A binder for this site on the sulfur relay protein DsrH, from Piscirickettsiaceae, must cover a surface where acidic side chains lie among lysines, tyrosines and aliphatic groups. Burying those charges costs them their water, which the interface has to repay. All structures and binding outcomes here come from computed models of the complex, not from measurement.

Target sequence: MLFILNKNNCIARMHIENAAKGDIILLIEEAVYAAIENNQPRLASDAKVYALEPDMQARGITAKQCQCDTEYVDYNGFVELVATNNPVRSAF

Starting nanobody: QVQLVESGGGLVQSGDSLRLSCTASGRLSDFHRVGWYRQAPGKRRELVADIIYEKPIRYADSVKGRFTISRDNTKDTVYLQMNSLKPEDTAVYYCNAREFYRPREYWGKGTQVTVSS

A model of the two together, with the target as the first chain:
Amino acid sequence: MLFILNKNNCIARMHIENAAKGDIILLIEEAVYAAIENNQPRLASDAKVYALEPDMQARGITAKQCQCDTEYVDYNGFVELVATNNPVRSAF
Amino acid sequence: QVQLVESGGGLVQSGDSLRLSCTASGRLSDFHRVGWYRQAPGKRRELVADIIYEKPIRYADSVKGRFTISRDNTKDTVYLQMNSLKPEDTAVYYCNAREFYRPREYWGKGTQVTVSS
Repeated sequence: MLFILNKNNCIARMHIENAAKGDIILLIEEAVYAAIENNQPRLASDAKVYALEPDMQARGITAKQCQCDTEYVDYNGFVELVATNNPVRSAF
Repeated sequence: QVQLVESGGGLVQSGDSLRLSCTASGRLSDFHRVGWYRQAPGKRRELVADIIYEKPIRYADSVKGRFTISRDNTKDTVYLQMNSLKPEDTAVYYCNAREFYRPREYWGKGTQVTVSS
């Protein structure tokens, strides 16, 4: 299941921590801060974690700052991810 | 669209070395993550080693100090040097690569490594 998160709050972290193997987490907007390695509990998830690269770039966040298993998508990759994964859930 | 071809597998004795190669049909530099996985009979596929863009190289605990992953972008090839091989290293070894910016992943067909005692 694909979870799209746009905030880095307690609800977003609950989705990340409770996600199962085979689930996908997509971090957009302010949720991309959850990918940063320090100052946060480790993303304790068996799910694949993606961050939207334009949102990372807009916030000055680089791959060096992020957890090893975080992967990146551009807008075309975002569209491809949504098109190939159903059902989709948003935590707005 | 991208093909990964593994080579270098075979039958060896315990304590021997092997070098696996994985050649990509496209530019290896287009992938943010390249690595080796293995699957023994009756077991799940497991990570052996990978190279992630701007991250330290990772190894499974069971192979640390014995295996070395490297890449040569001029030859579009990823290598796995396997030293001090043990019977428990017997598996099919698969090359894996993941593209930058797209949720696309490629797997080779695998190469058999068999280590006899």

Residues are numbered sequentially along each chain, not by an antibody scheme. The starting nanobody is the first running best, and each mutant is made from, and compared with, the running best at that point.

## Mutant 1: P103N

P103N is predicted to destabilize the complex severely. In CDR3, P103 rests against target Y50, G77, E80 and L81, whereas the asparagine mutant cannot be placed reliably. Proline offers a nonpolar ring and restrains the backbone, and a flexible amide probably supplies neither benefit.

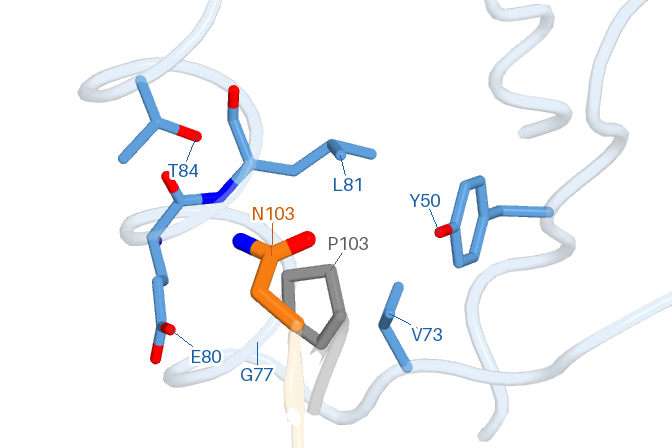
P103N, laid onto the earlier design's pose, near target Y50, V73, G77, E80, L81 and T84, with the old side chain gray, the new one orange and target residues blue. These views use one predicted model apiece and draw its polar contacts as dashes; some don't hold up in repeat predictions, and the text doesn't count them.

## Mutant 2: Y101H

Y101H is expected to enhance affinity. In CDR3, Y101 lies against target E53, Y72 and D74, pairing its backbone with those of Y72 and D74. Histidine preserves that pairing and adds hydrogen bonds to E53, one through the backbone, while binder P103 gains contact with target V73. The smaller, polar ring seems better suited to these acidic neighbors, and the swap is carried forward.

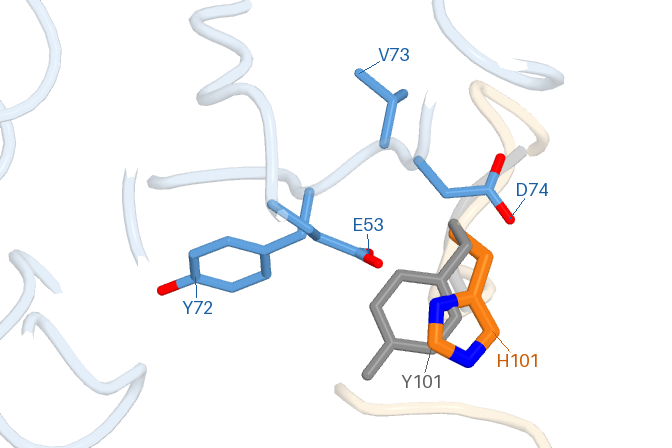
Y101H with target E53, Y72, V73 and D74.

## Mutant 3: E99S

The swap E99S ranks far worse. E99, in CDR3, only grazes target Y72, yet serine leaves the binding mode uncertain. Target contacts do not explain this; the glutamate may help shape the loop.

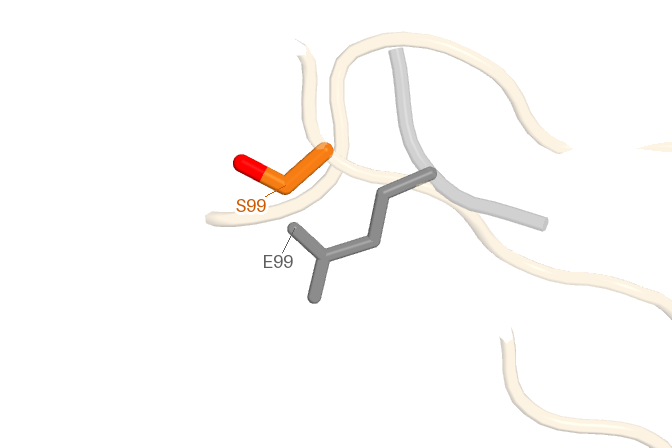
E99S, with no target residue close enough to be drawn.

## Mutant 4: R102T

R102T is computed to be unfavorable. CDR3 residue R102 forms a salt bridge with target D74 and touches N76, while threonine merely brushes Y72, V73, G77 and E80. Binder R33 gains a bridge to target E71 and binder R104 leans on target E80, but binder P103 loses target V73. Threonine may be too short to replace arginine along this polar edge.

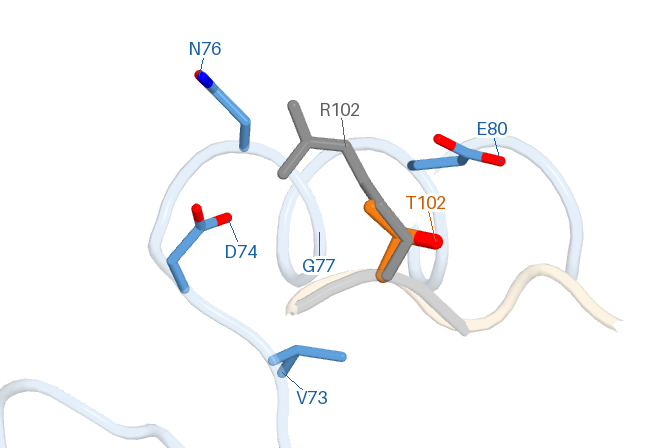
R102T beside target V73, D74, N76, G77 and E80.

## Mutant 5: H32L

A large loss of affinity is expected for H32L. In the running best, H32 of CDR1 hydrogen-bonds to target E71 and lies against Y72. With leucine, no dependable arrangement emerges, plausibly because it has neither a flat ring nor a polar group for the carboxylate.

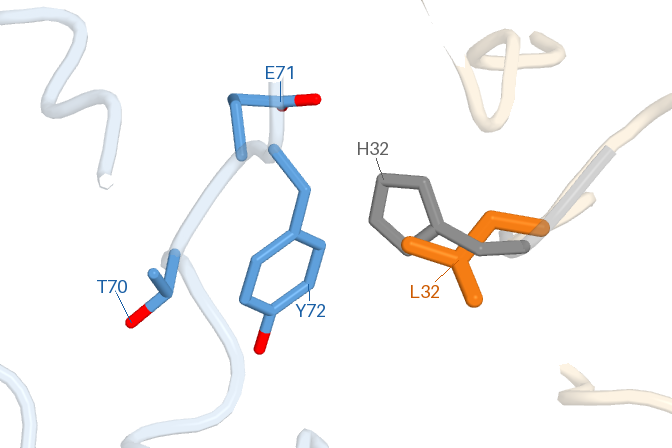
H32L, laid onto the earlier design's pose, near target T70, E71 and Y72.

## Mutant 6: R98Y

R98Y is predicted to destabilize the complex strongly. R98, in CDR3, lies along target E71 and forms a salt bridge with it; the tyrosine mutant's placement is uncertain. A long, rigid phenol may fit poorly where arginine can bend toward the acid.

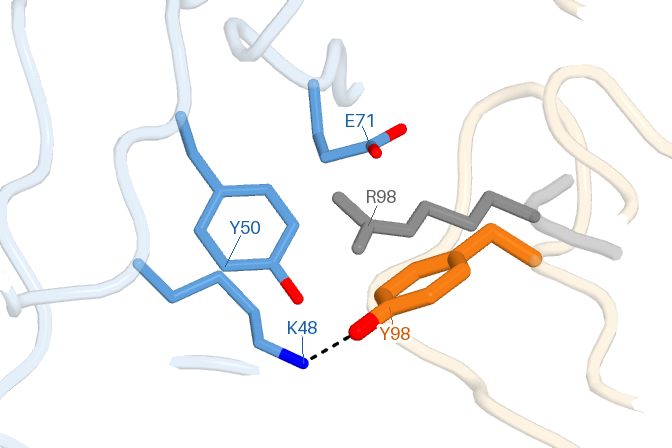
R98Y with target K48, Y50 and E71.

## Mutant 7: F100W

F100W ranks better. F100, in CDR3, makes only glancing contact with target E53 and Y72, whereas tryptophan settles against A63 and Y72. The broader indole likely buries more nonpolar surface. The running best now carries F100W/Y101H.

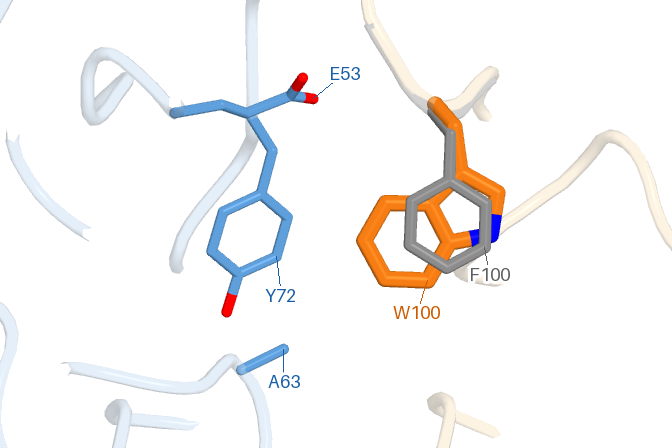
F100W among target E53, A63 and Y72.

## Mutant 8: R102F

R102F is computed to be highly unfavorable. Phenylalanine touches target N76, G77 and E80 but gives up the bridge to D74. Binder H32 also loses its packing with target E71, binder E54 its contact with target K64, and binder H101 its backbone hydrogen bond to target E53. These scattered losses suggest that a nonpolar ring here shifts the whole nanobody.

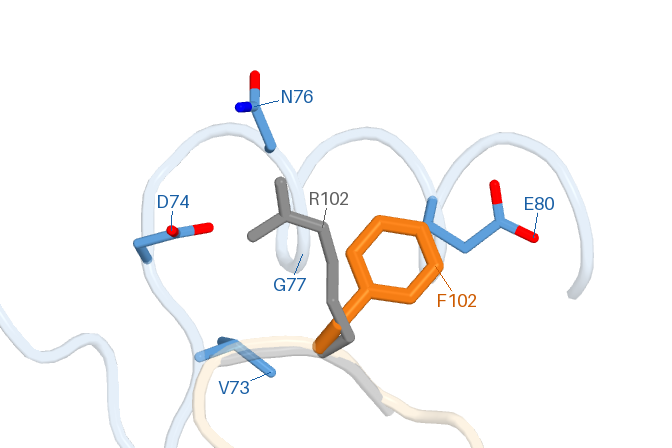
R102F beside target V73, D74, N76, G77 and E80.

## Mutant 9: R33Y

R33Y is expected to leave affinity essentially unchanged. The CDR1 arginine bridges to target D69, while tyrosine finds no lasting partner. Binder H32 also loses its hydrogen bond to target E71, and binder R98 approaches the like charge of target K48. The contacts do not explain why this costs so little. The running best keeps R33.

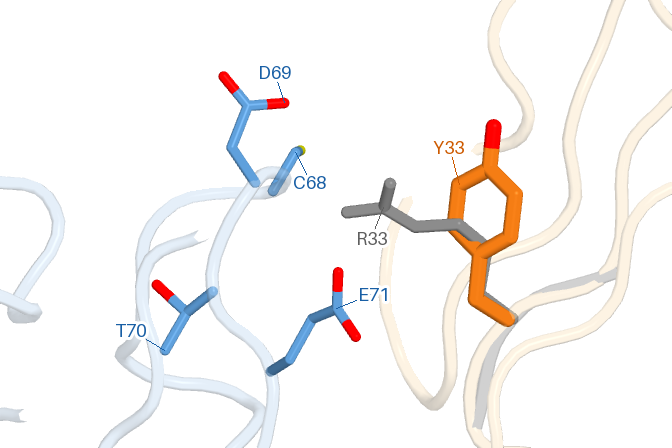
R33Y near target C68, D69, T70 and E71.

## Mutant 10: H101Y

H101Y, which restores the original residue, ranks worse. Tyrosine retains contact with target E53 and D74 and the backbone pairing with Y72 and D74, but loses the hydrogen bonds to E53. This supports those bonds as the source of histidine's advantage, now with W100 next door.

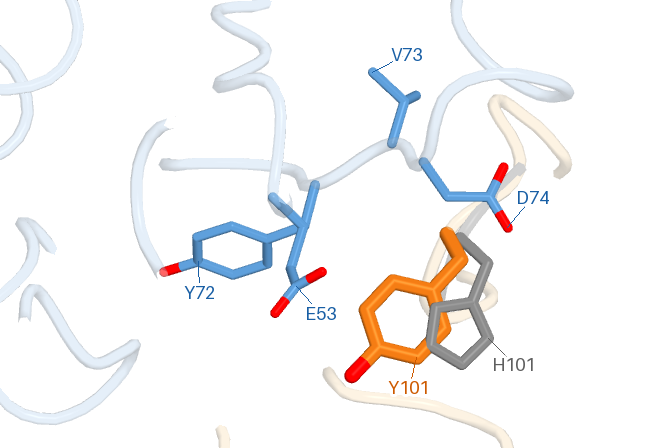
H101Y with target E53, Y72, V73 and D74.

## Mutant 11: H32N

H32N is predicted to destabilize the complex greatly. Histidine hydrogen-bonds to target E71 and nestles against E71 and Y72, but asparagine yields no trustworthy model of binding. Since an amide can also donate hydrogen bonds, this result and H32L together suggest that the ring's shape matters.

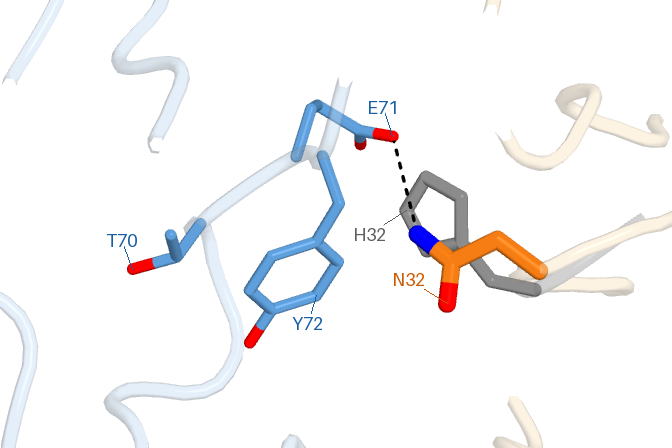
H32N near target T70, E71 and Y72.

## Mutant 12: K55E

K55E is expected to reduce affinity sharply. K55, in CDR2, bridges to target E37, hydrogen-bonds to the backbone of K64 and C66, and lies against K64 and C68. Glutamate sustains none of this, and binder H32 loses its hydrogen bond to target E71. A carboxylate cannot donate to backbone carbonyls and is probably repelled by E37.

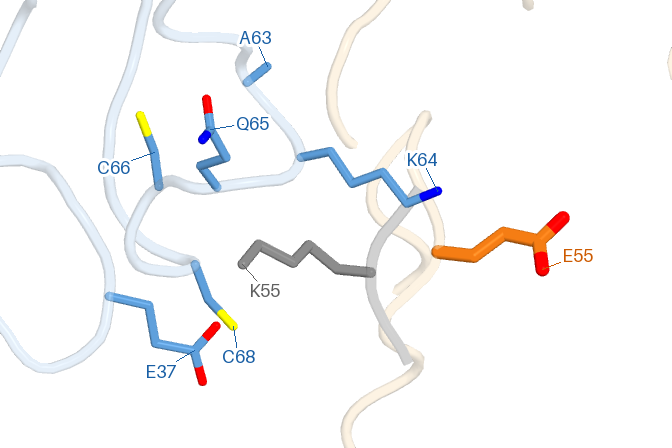
K55E with target E37, A63, K64, Q65, C66 and C68.

## Mutant 13: R104L

With R104L, the design ranks far worse. Leucine cannot reproduce the salt bridge between this CDR3 arginine and target E80, and the mutant's position on the target becomes doubtful. The charge pair may secure this end of the loop.

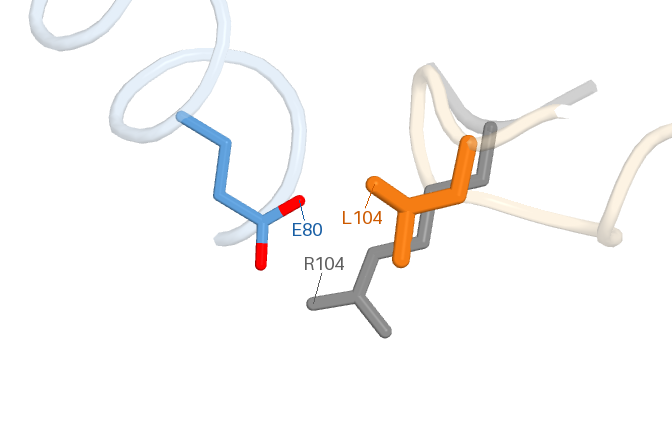
R104L opposite target E80.

## Mutant 14: R98H

R98H is predicted to stabilize the complex. Histidine stays against target E71, exchanging the salt bridge for a hydrogen bond. Given the R98Y result, a compact donor may fit here where a longer ring does not. Binder R102 loses its bridge to target D74, so that bridge alone is unlikely to explain the earlier outcomes at position 102. The running best becomes R98H/F100W/Y101H.

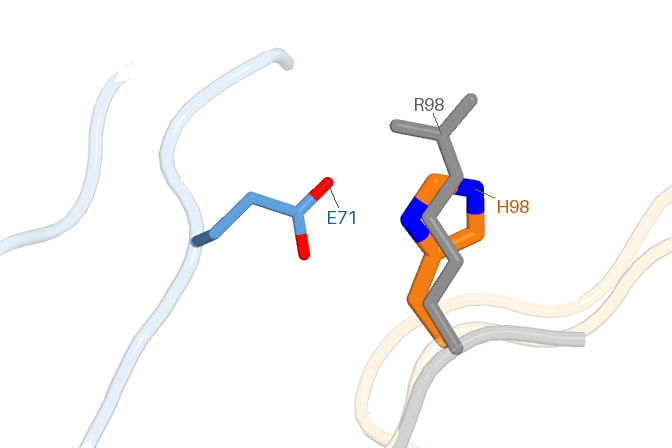
R98H beside target E71.

## Mutant 15: E54W

E54W is computed to be unfavorable. Both glutamate and tryptophan at this CDR2 position touch target K64, so the contacts do not account for the difference. The negative charge may complement the lysine even without a salt bridge.

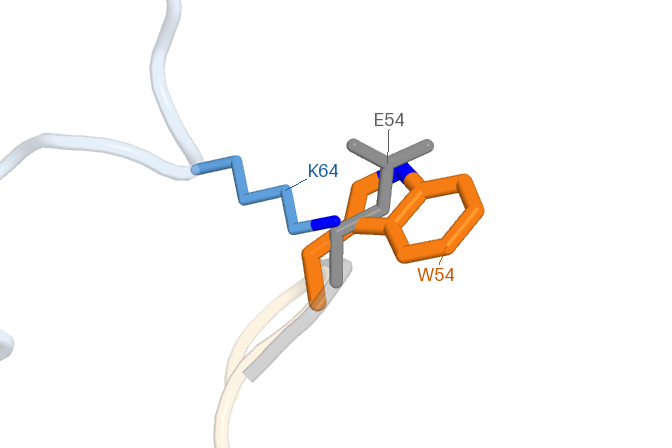
E54W beside target K64.

## Mutant 16: W100Y

Reduced affinity is expected for W100Y. Tyrosine remains against target Y72 but loses A63, and a new bridge from binder R33 to target E71 does not compensate. Like phenylalanine, it appears too small to span the patch that tryptophan covers.

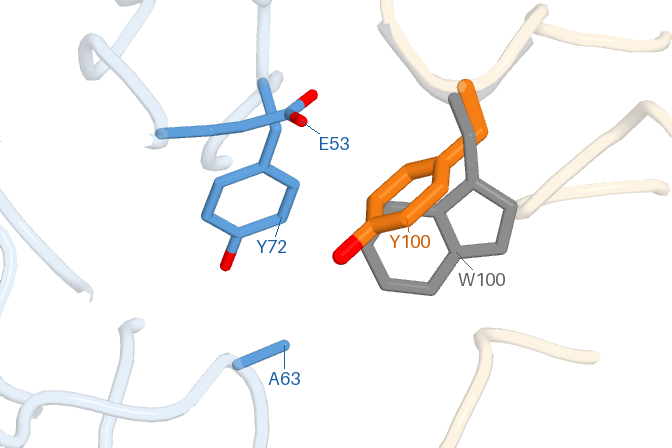
W100Y among target E53, A63 and Y72.

## The resulting design

The overall best is R98H/F100W/Y101H, with all its swaps in CDR3. It ranks far better than the starting nanobody, and its interface is modeled with confidence.

Final sequence: QVQLVESGGGLVQSGDSLRLSCTASGRLSDFHRVGWYRQAPGKRRELVADIIYEKPIRYADSVKGRFTISRDNTKDTVYLQMNSLKPEDTAVYYCNAHEWHRPREYWGKGTQVTVSS

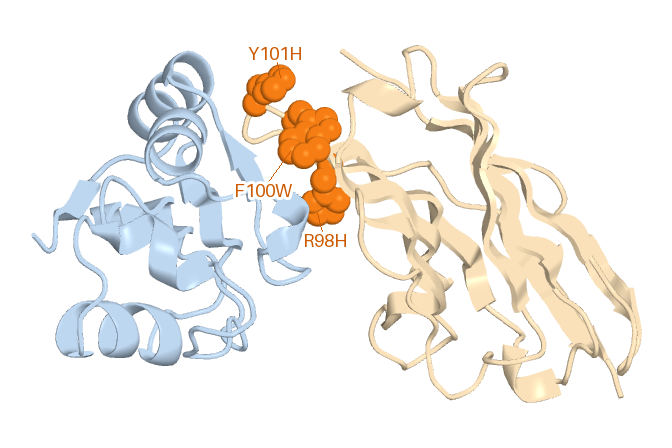
The final complex, with the target pale blue, the binder pale orange and side chains that differ from the start as orange spheres.

## What the predictions favor

The predictions favor a binder that meets the target's acids with well-fitted donors: histidines at 32 and 98 for target E71, and at 101 for target E53, with backbone pairing to Y72 and D74. They also favor cations at binder K55, facing target E37 and backbone carbonyls, and R104, facing target E80. Binder W100 supplies a broad ring across target A63 and Y72, and binder P103 a compact one against target Y50, V73 and L81.

Binder E54, E99 and R102 are best retained despite sparse contacts, whereas position 33 tolerates tyrosine. Binder I52, R58 and E105 contact the target but are untested. The models disfavor charge reversal at 55, leucine at 32 or 104, asparagine at 32 or 103, tyrosine at 98 or 101, phenylalanine or threonine at 102, and a smaller ring at 100.